The target is the DNA methyltransferase (M) subunit of a type I restriction-modification system from Pseudomonadota.

Target sequence: MKQTEQQYLKELEGKLWNAADKLRSTLDAAQYKHAVLGLIFVKYVSDAFKLRQDEIKADIANPEHEYYLDPDDFSEEELAEEIAIELEQRDFYTEKNVFWLPTESRWQFLQDNGPLVIGGAELDINGKPKKITSVGHLIDNALEGIERDNPKLKGVLNKSYSSLKIDQAKLNELINLIATIPFVHADLNSKDILGHVYEYMLGQFALAEGKKVVSSIPQHQS

The starting design is a 63-residue minibinder: DDDEDLTYEELMELFLSGNSEDEKIEVFRRFRRVDDVDDSDFVTFLAVLLKSMMKLEEEAKKQ

Modelled complex:
């Protein structure tokens, strides 16, 4: 059974609206909008990075490709190690105009570690001395890593999640909601999804403190 | 119409020159119609858009 892009976008818009409604007492419309769009940004670049990783793996497994590693030339452990080395070659990403992501900026890192820091864990990132103790710090560190490693983005990412006055569990719930957005999907155009979500959020949570949101609430739900 | 065939760079300049939320959203709609934008350019535009919108909102709250 095929899922249409329009049906999916309508369902996603409903989920984002319901989340905003539940967070109304904690975040104003502008704060909610920026929290969502910043996380969607991280999700999209992470999905693009993961897709490129899967492409590199496929090229390594393809005997017709210049990246091919013949499994007969390696033990299982040697092959896994060599694949891991190749996946960390920045040039394979930049040659396809895909942003390089350090480990702390990859979506899986956010999903794995959000519950842990809520539970009191203190995280080291790649041997660095700075520890991460909150979900907001986790997200800001991800954004910092993206900005540091991609000069096109220098000075344009907003790293304000650690200063949000929001329950860390609710912020983690927002991460889990956004994790369901499939930017790598055979039947969906990822840029169309991203563009529609940006337009939706900008239109529904407009600058004038959500006037469009209030005025668009139906008086009668039929 | 030649205006509908603006390059990424021309759209970025137009986006940054806009002074209202409505102007910037309209430029973004035009940007979404550009064919063959690579991922890094698309993502860069979105990052600039989001930061620019935050700046407009901060200025509006000072009013």
């Amino acid at each position: 059974m095929k899922q249409t892009e329009q049906q999916y976008l309508k369902e996603l818009e409903g989920k984002l609206w319901n989340a905003a409604d539940k967070l109304r007492s904690t975040l104003d419309a502008a704060q909610y909008k920026h929290a969502v769009l910043g996380l969607i940004f991280v999700k999209y670049v992470s999905d693009a990075f993961k897709l490129r990783q899967d492409e590199i793996k496929a090229d390594i497994a393809n005997p017709e490709h210049e990246y091919y590693l013949d499994p007969d030339d390696f033990s299982e452990e040697e092959l896994a190690e060599e694949i891991a080395i190749e996946l960390e070659q920045r040039d394979f990403y930049t040659e396809k105009n895909v942003f390089w992501l350090p480990t702390e900026s990859r979506w899986q890192f956010l999903q794995d570690n959000g519950p842990l820091v809520i539970g009191g864990a203190e995280l080291d990132i790649n041997g660095k001395p700075k520890k991460i103790t909150s979900v907001g710090h986790l997200i800001d560190n991800a954004l910092e890593g993206i900005e540091r490693d991609n000069p096109k983005l220098k000075g344009v990412l907003n790293k304000s999640y650690s200063s949000l006055k929001i329950d860390q569990a609710k912020l983690n719930e927002l991460i889990n909601l956004i994790a369901t957005i499939p930017f790598v999907h055979a039947d969906l155009n990822s840029k169309d999804i991203l563009g529609h979500v940006y337009e939706y959020m900008l239109g529904q949570f407009a600058l004038a403190e959500g006037k469009k949101v209030v005025s668009s609430i139906p008086q009668h739900q039929s | 119409d030649d205006d509908e065939d603006l390059t990424y760079e021309e759209l970025m300049e137009l986006f940054l020159s806009g002074n209202s939320e409505d102007e910037k959203i309209e430029v973004f709609r035009r940007f979404r119609r550009v064919d063959d934008v690579d991922d890094s350019d698309f993502v860069t535009f979105l990052a600039v858009l989001l930061k620019s919108m935050m700046k407009l909102e901060e200025e509006a709250k000072k009013q």

The site is mostly helical. Target residues L37, F41, Y44, L194 and Y198 form a largely nonpolar surface, accompanied by the charged K33, K152, K191 and E199. The binder meets it mainly through helices 2 and 3. All structures and outcomes here are computed rather than measured, and real binding may differ.

## Step 1: F42K and E57K

With F42K and E57K in place, the binder is predicted to bind the target worse. In helix 3, F42 rests against target K191 and L194, while E57 pairs with target K33 and hydrogen bonds to H34. The lysines lose these contacts and bring positive charge toward target lysines, so either could be responsible. The starting design remains the current lead.

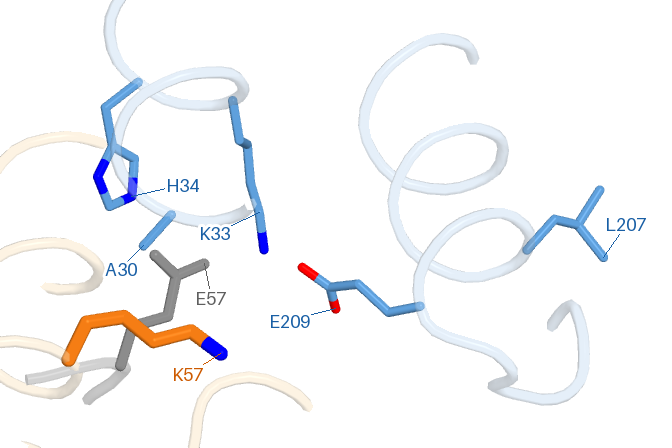
E57K near target A30, K33 and H34, with the old side chain gray, the new one orange and target residues blue. In every panel, a dashed line is a polar contact in that particular model; the description keeps to bonds found in a majority of the models.

## Step 2: S40E

If S40E is introduced, binding is expected to stay about the same. This helix 3 position still touches target N97 and F99, and its hydrogen bond to K152 becomes a salt bridge, apparently an even trade. The substitution is not kept.

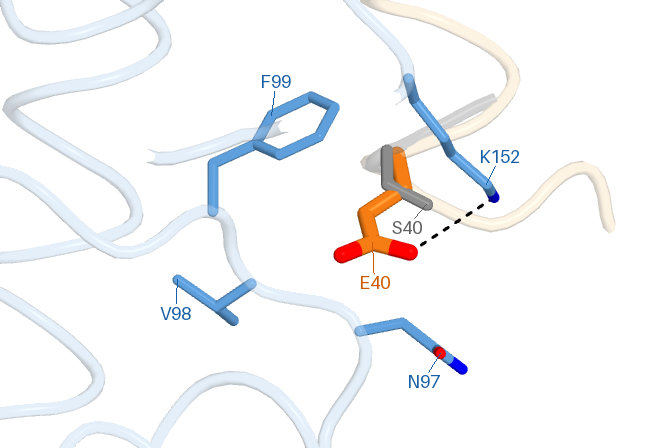
S40E beside target N97, F99 and K152.

## Step 3: R32N

Edited by R32N, the binder is predicted to bind far less strongly. From helix 2, R32 lies against target G195 and H196, hydrogen bonds to the D192 backbone and forms a salt bridge with E199. Short, neutral asparagine probably cannot replace these contacts, though the variant cannot be placed reliably. R32 stays.

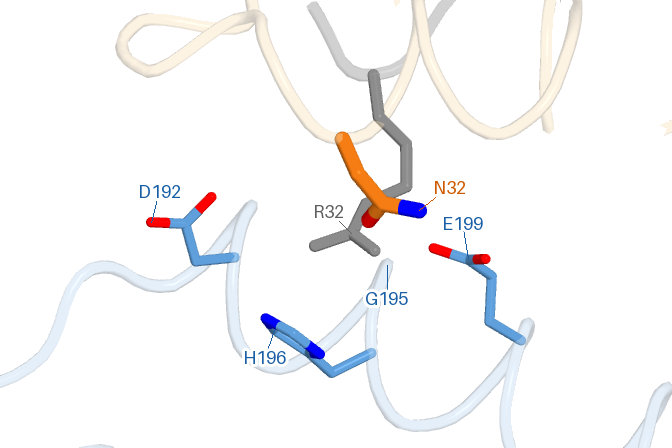
R32N laid onto the earlier design's pose, near target D192, G195, H196 and E199.

## Step 4: D39S

Introducing D39S leaves predicted binding about the same. Early in helix 3, serine keeps the hydrogen bond to target Y44 and sits against that residue, but gives up the salt bridge to K191. That charge pair appears dispensable. The current lead is unchanged.

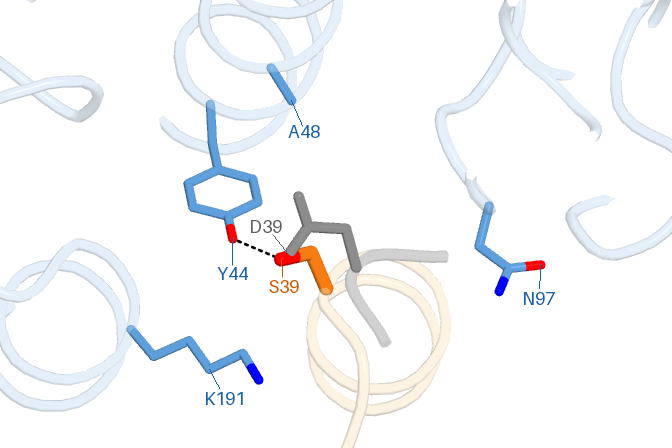
D39S beside target Y44 and K191.

## Step 5: K61R

With K61R in place, modelled binding is much the same. Near the end of helix 3, either side chain forms a salt bridge with target D28, so either positive group seems to serve. K61 stays.

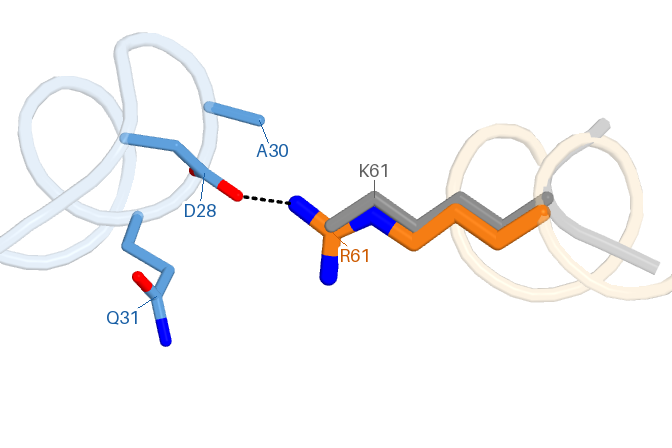
K61R near target D28, A30 and Q31.

## Step 6: R32Y and E57L

If R32Y and E57L are introduced, binding is expected to weaken sharply. They remove the charges that pair with target E199 and K33, respectively, and no dependable bound arrangement emerges. Step 3 suggests that losing R32 could be enough, but leucine's share is unknown. Both are dropped.

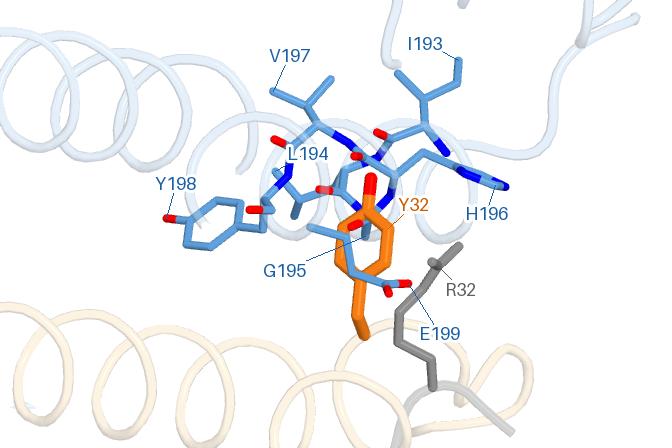
R32Y laid onto the earlier design's pose, near target G195, H196 and E199.

## Step 7: F28H

Edited by F28H, the binder is predicted to bind much less strongly. F28 in helix 2 covers target G195, Y198 and E199. Histidine adds a hydrogen bond to the target G195 backbone but loses Y198, suggesting that the larger nonpolar ring is worth more than the new bond. F28 stays.

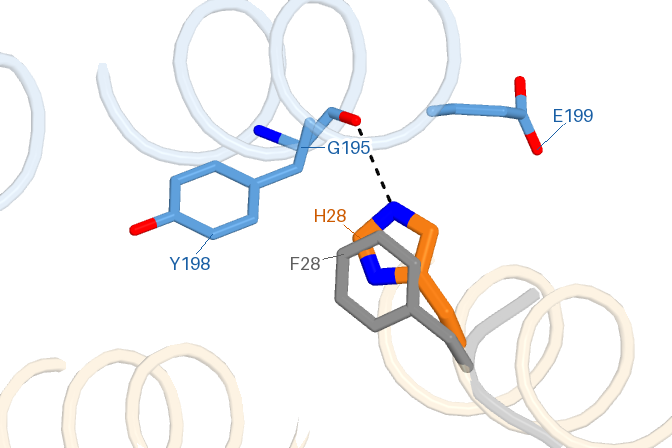
F28H against target G195, Y198 and E199.

## Step 8: L50V and M54Y

Introducing L50V and M54Y into helix 3 leaves computed binding about level. Valine keeps target L37 and exchanges H34 for Y198, while tyrosine meets target H34 and N158 as methionine does. Both retain hydrophobic surface, which may explain why the pair is tolerated. Neither is carried forward.

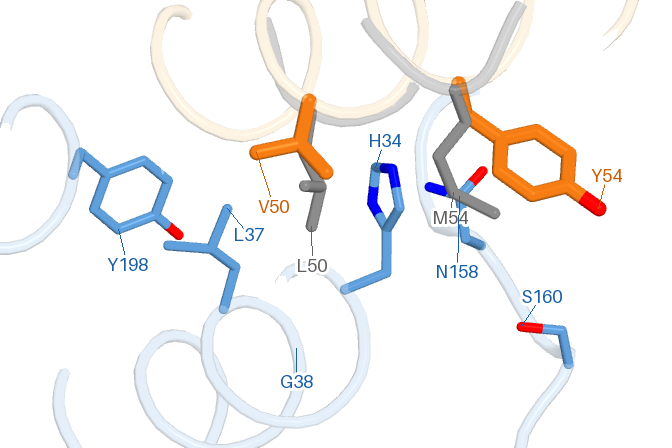
L50V and M54Y near target H34, L37, N158 and Y198.

## Step 9: D41V and F42Y

With D41V and F42Y in place, the binder is expected to bind worse. Valine loses the salt bridge to target K152, and binder S40 also loses its hydrogen bond to that lysine. Tyrosine keeps target K191 and L194 and adds a hydrogen bond to the K191 backbone. Releasing target K152 is a plausible cost, but the two substitutions are not tested separately. Both are dropped.

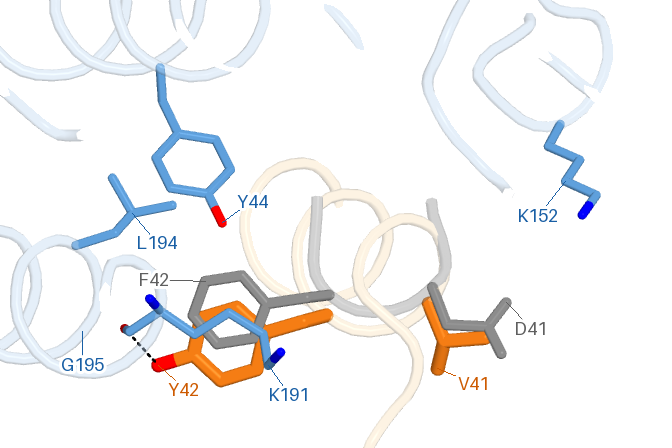
F42Y and D41V near target K152, K191 and L194.

## Step 10: V43M and E57D

If V43M and E57D are introduced, binding is predicted to improve. In helix 3, methionine keeps valine's contacts with target F41, Y44, V45 and F99 and also reaches L194. Aspartate preserves the bonds to target K33 and H34, and now touches A30 instead of L207. Fuller nonpolar packing may help, as may the shorter acid, but neither can be credited alone. This variant becomes the current lead.

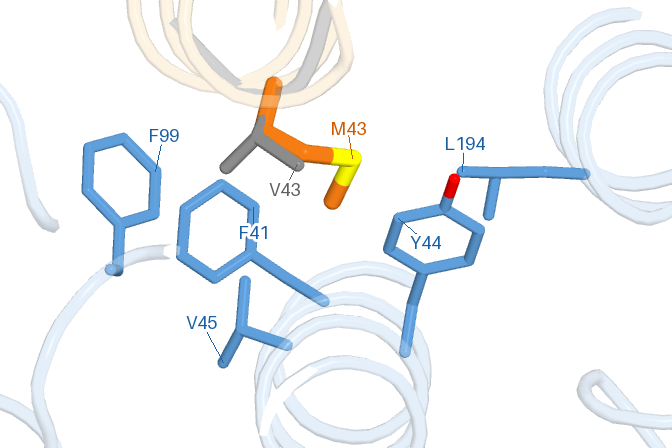
V43M among target F41, Y44, V45, F99 and L194.

## Step 11: D38E and S40Q

Edited by D38E and S40Q, the binder is expected to bind about as strongly as the current lead. In the loop before helix 3, D38 rests on target N97, which glutamate only grazes. Glutamine stays against target N97 and F99 but loses serine's hydrogen bond to K152. These polar contacts seem adaptable, and neither substitution is kept.

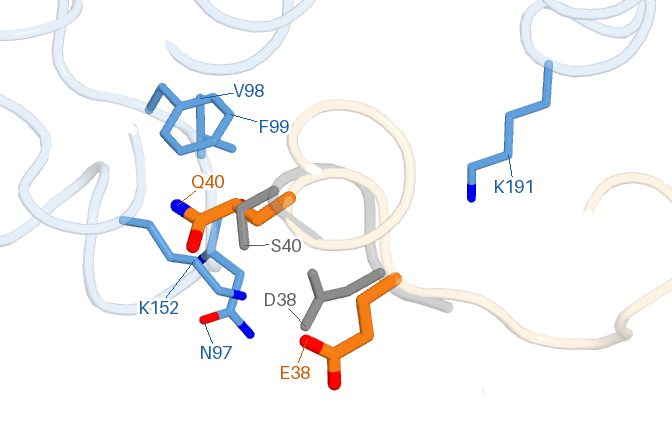
S40Q and D38E near target N97, F99, K152 and K191.

## Step 12: D22L and F28A

Introducing D22L and F28A into helix 2 greatly lowers predicted binding. Binder position 22 has no lasting target contact before or after, whereas alanine loses the ring's contacts with target G195, Y198 and E199. Together with step 7, this points to the missing phenylalanine as the likelier cause. Both are dropped.

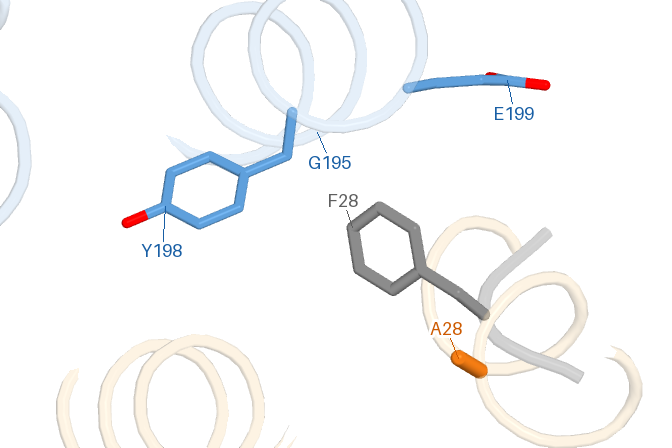
F28A facing target G195, Y198 and E199.

## Step 13: T44V

With T44V in place, modelled binding is about the same. Replacing a hydroxyl with a methyl shifts this helix 3 residue's contact from target L153 to K152. The similar shape may explain the tolerance. Binder T44 stays.

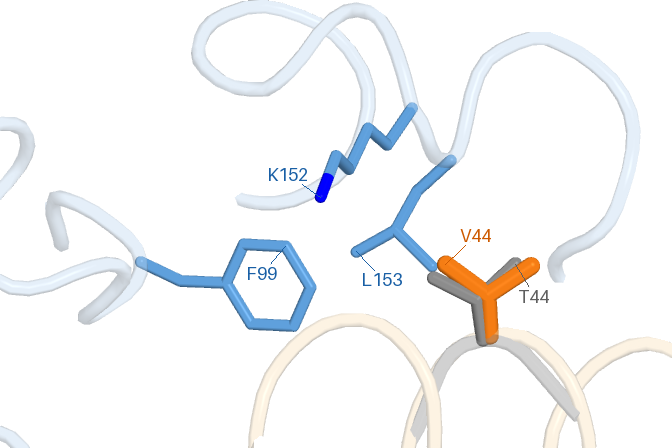
T44V near target F99, K152 and L153.

## Step 14: L46I

If L46I is introduced, binding is expected to improve. Isoleucine keeps leucine's contacts with target L194 and Y198 and adds F41. Along helix 3, binder F42, L49 and L50 gain contacts with target Y44, Y198 and F41, respectively, though some contacts elsewhere lapse. Branching closer to the backbone may seat the helix better on this aromatic surface. L46I joins the current lead.

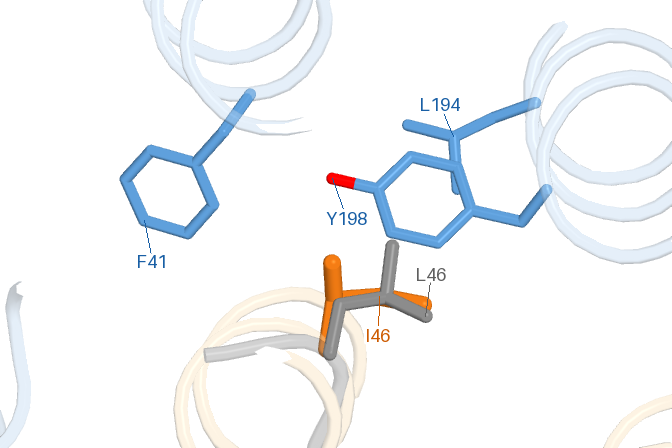
L46I against target F41, L194 and Y198.

## Step 15: L50K

Edited by L50K, the binder is predicted to bind far less strongly. L50 in helix 3 lies against target L37, F41 and Y198, where burying a charge would probably be costly. The variant's position on the target is uncertain, so lysine's contacts are unknown. L50 stays.

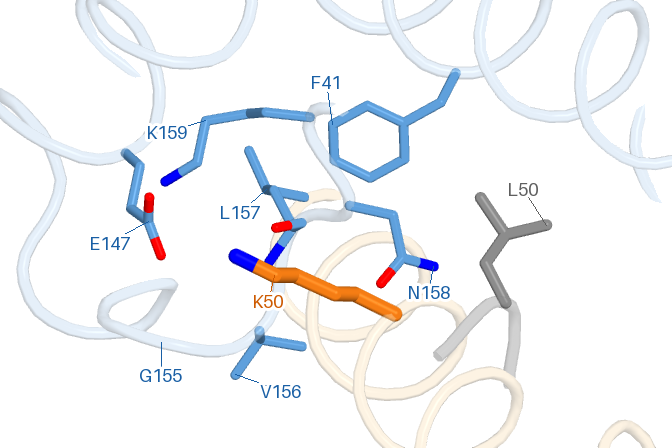
L50K laid onto the earlier design's pose, with target F41, V156 and N158.

## Step 16: D39E

Introducing D39E leaves expected binding essentially unchanged. The longer acid still touches and hydrogen bonds to target Y44 but loses the salt bridge to K191. As in step 4, that bridge seems to matter little. D39 stays.

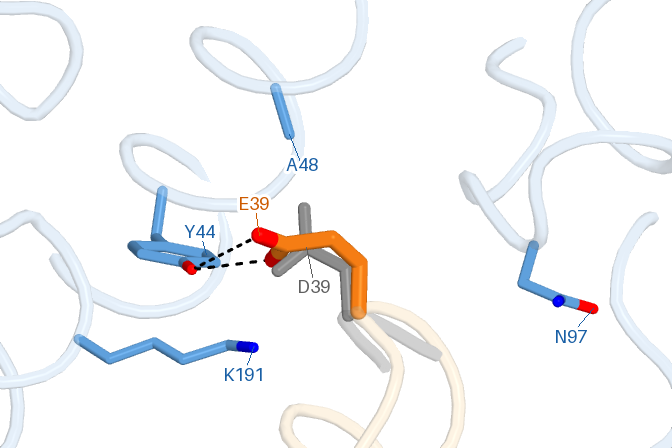
D39E beside target Y44 and K191.

## Step 17: I46E

With I46E in place, the binder is predicted to bind far worse. Glutamate still reaches target L194 and Y198, but both it and binder L50 lose contact with target F41. A carboxylate probably pays heavily for leaving water to sit on this nonpolar patch. I46 stays.

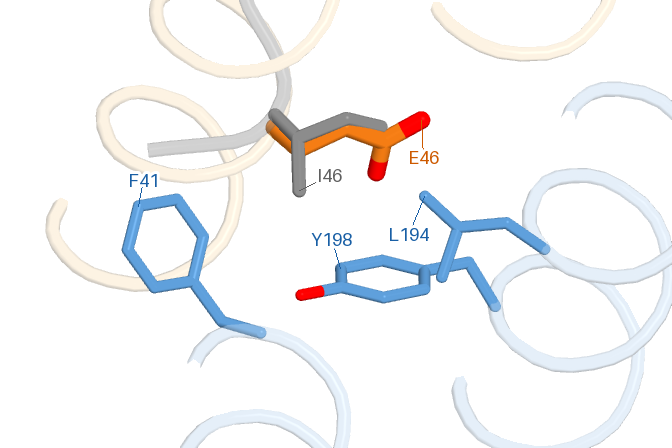
I46E near target F41, L194 and Y198.

## The final design

The best design overall carries V43M, L46I and E57D and is predicted to bind better than the start, with a confidently modelled interface.

Final sequence: DDDEDLTYEELMELFLSGNSEDEKIEVFRRFRRVDDVDDSDFMTFIAVLLKSMMKLDEEAKKQ

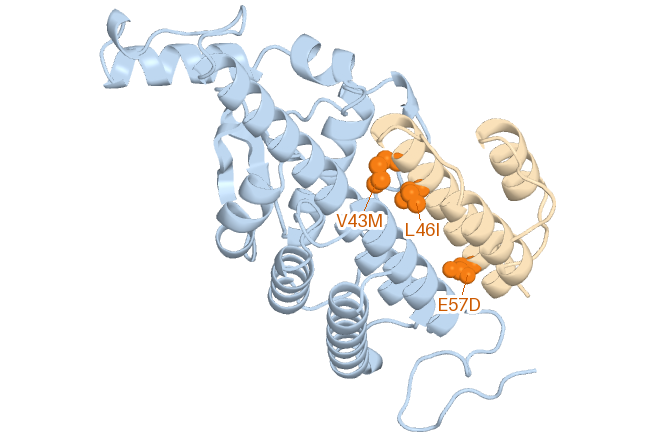
The whole final complex, with the target pale blue, the binder pale orange and the side chains changed by V43M, L46I and E57D as orange spheres.

## What the target wants

The predictions favor a nonpolar face on binder helix 3, with F42, M43, I46 and L50 covering target L37, F41, Y44, L194 and Y198. Shape matters at binder position 46, where isoleucine outperforms leucine, while the benefit of M43 is seen only together with D57. On helix 2, they favor phenylalanine at 28 against target G195 and Y198, and a long, positive arginine at 32 reaching target E199.

Around this core, the favored designs keep acids at binder positions 41 and 57, facing target K152 and K33, although that evidence comes from paired substitutions. Binder positions 38, 39, 40, 44, 54 and 61 accept the alternatives tried, some only in pairs, with little predicted change.

The predictions argue against charge at binder positions 46 and 50, and possibly 42, against a smaller or more polar residue at 28, and against giving up the arginine at 32.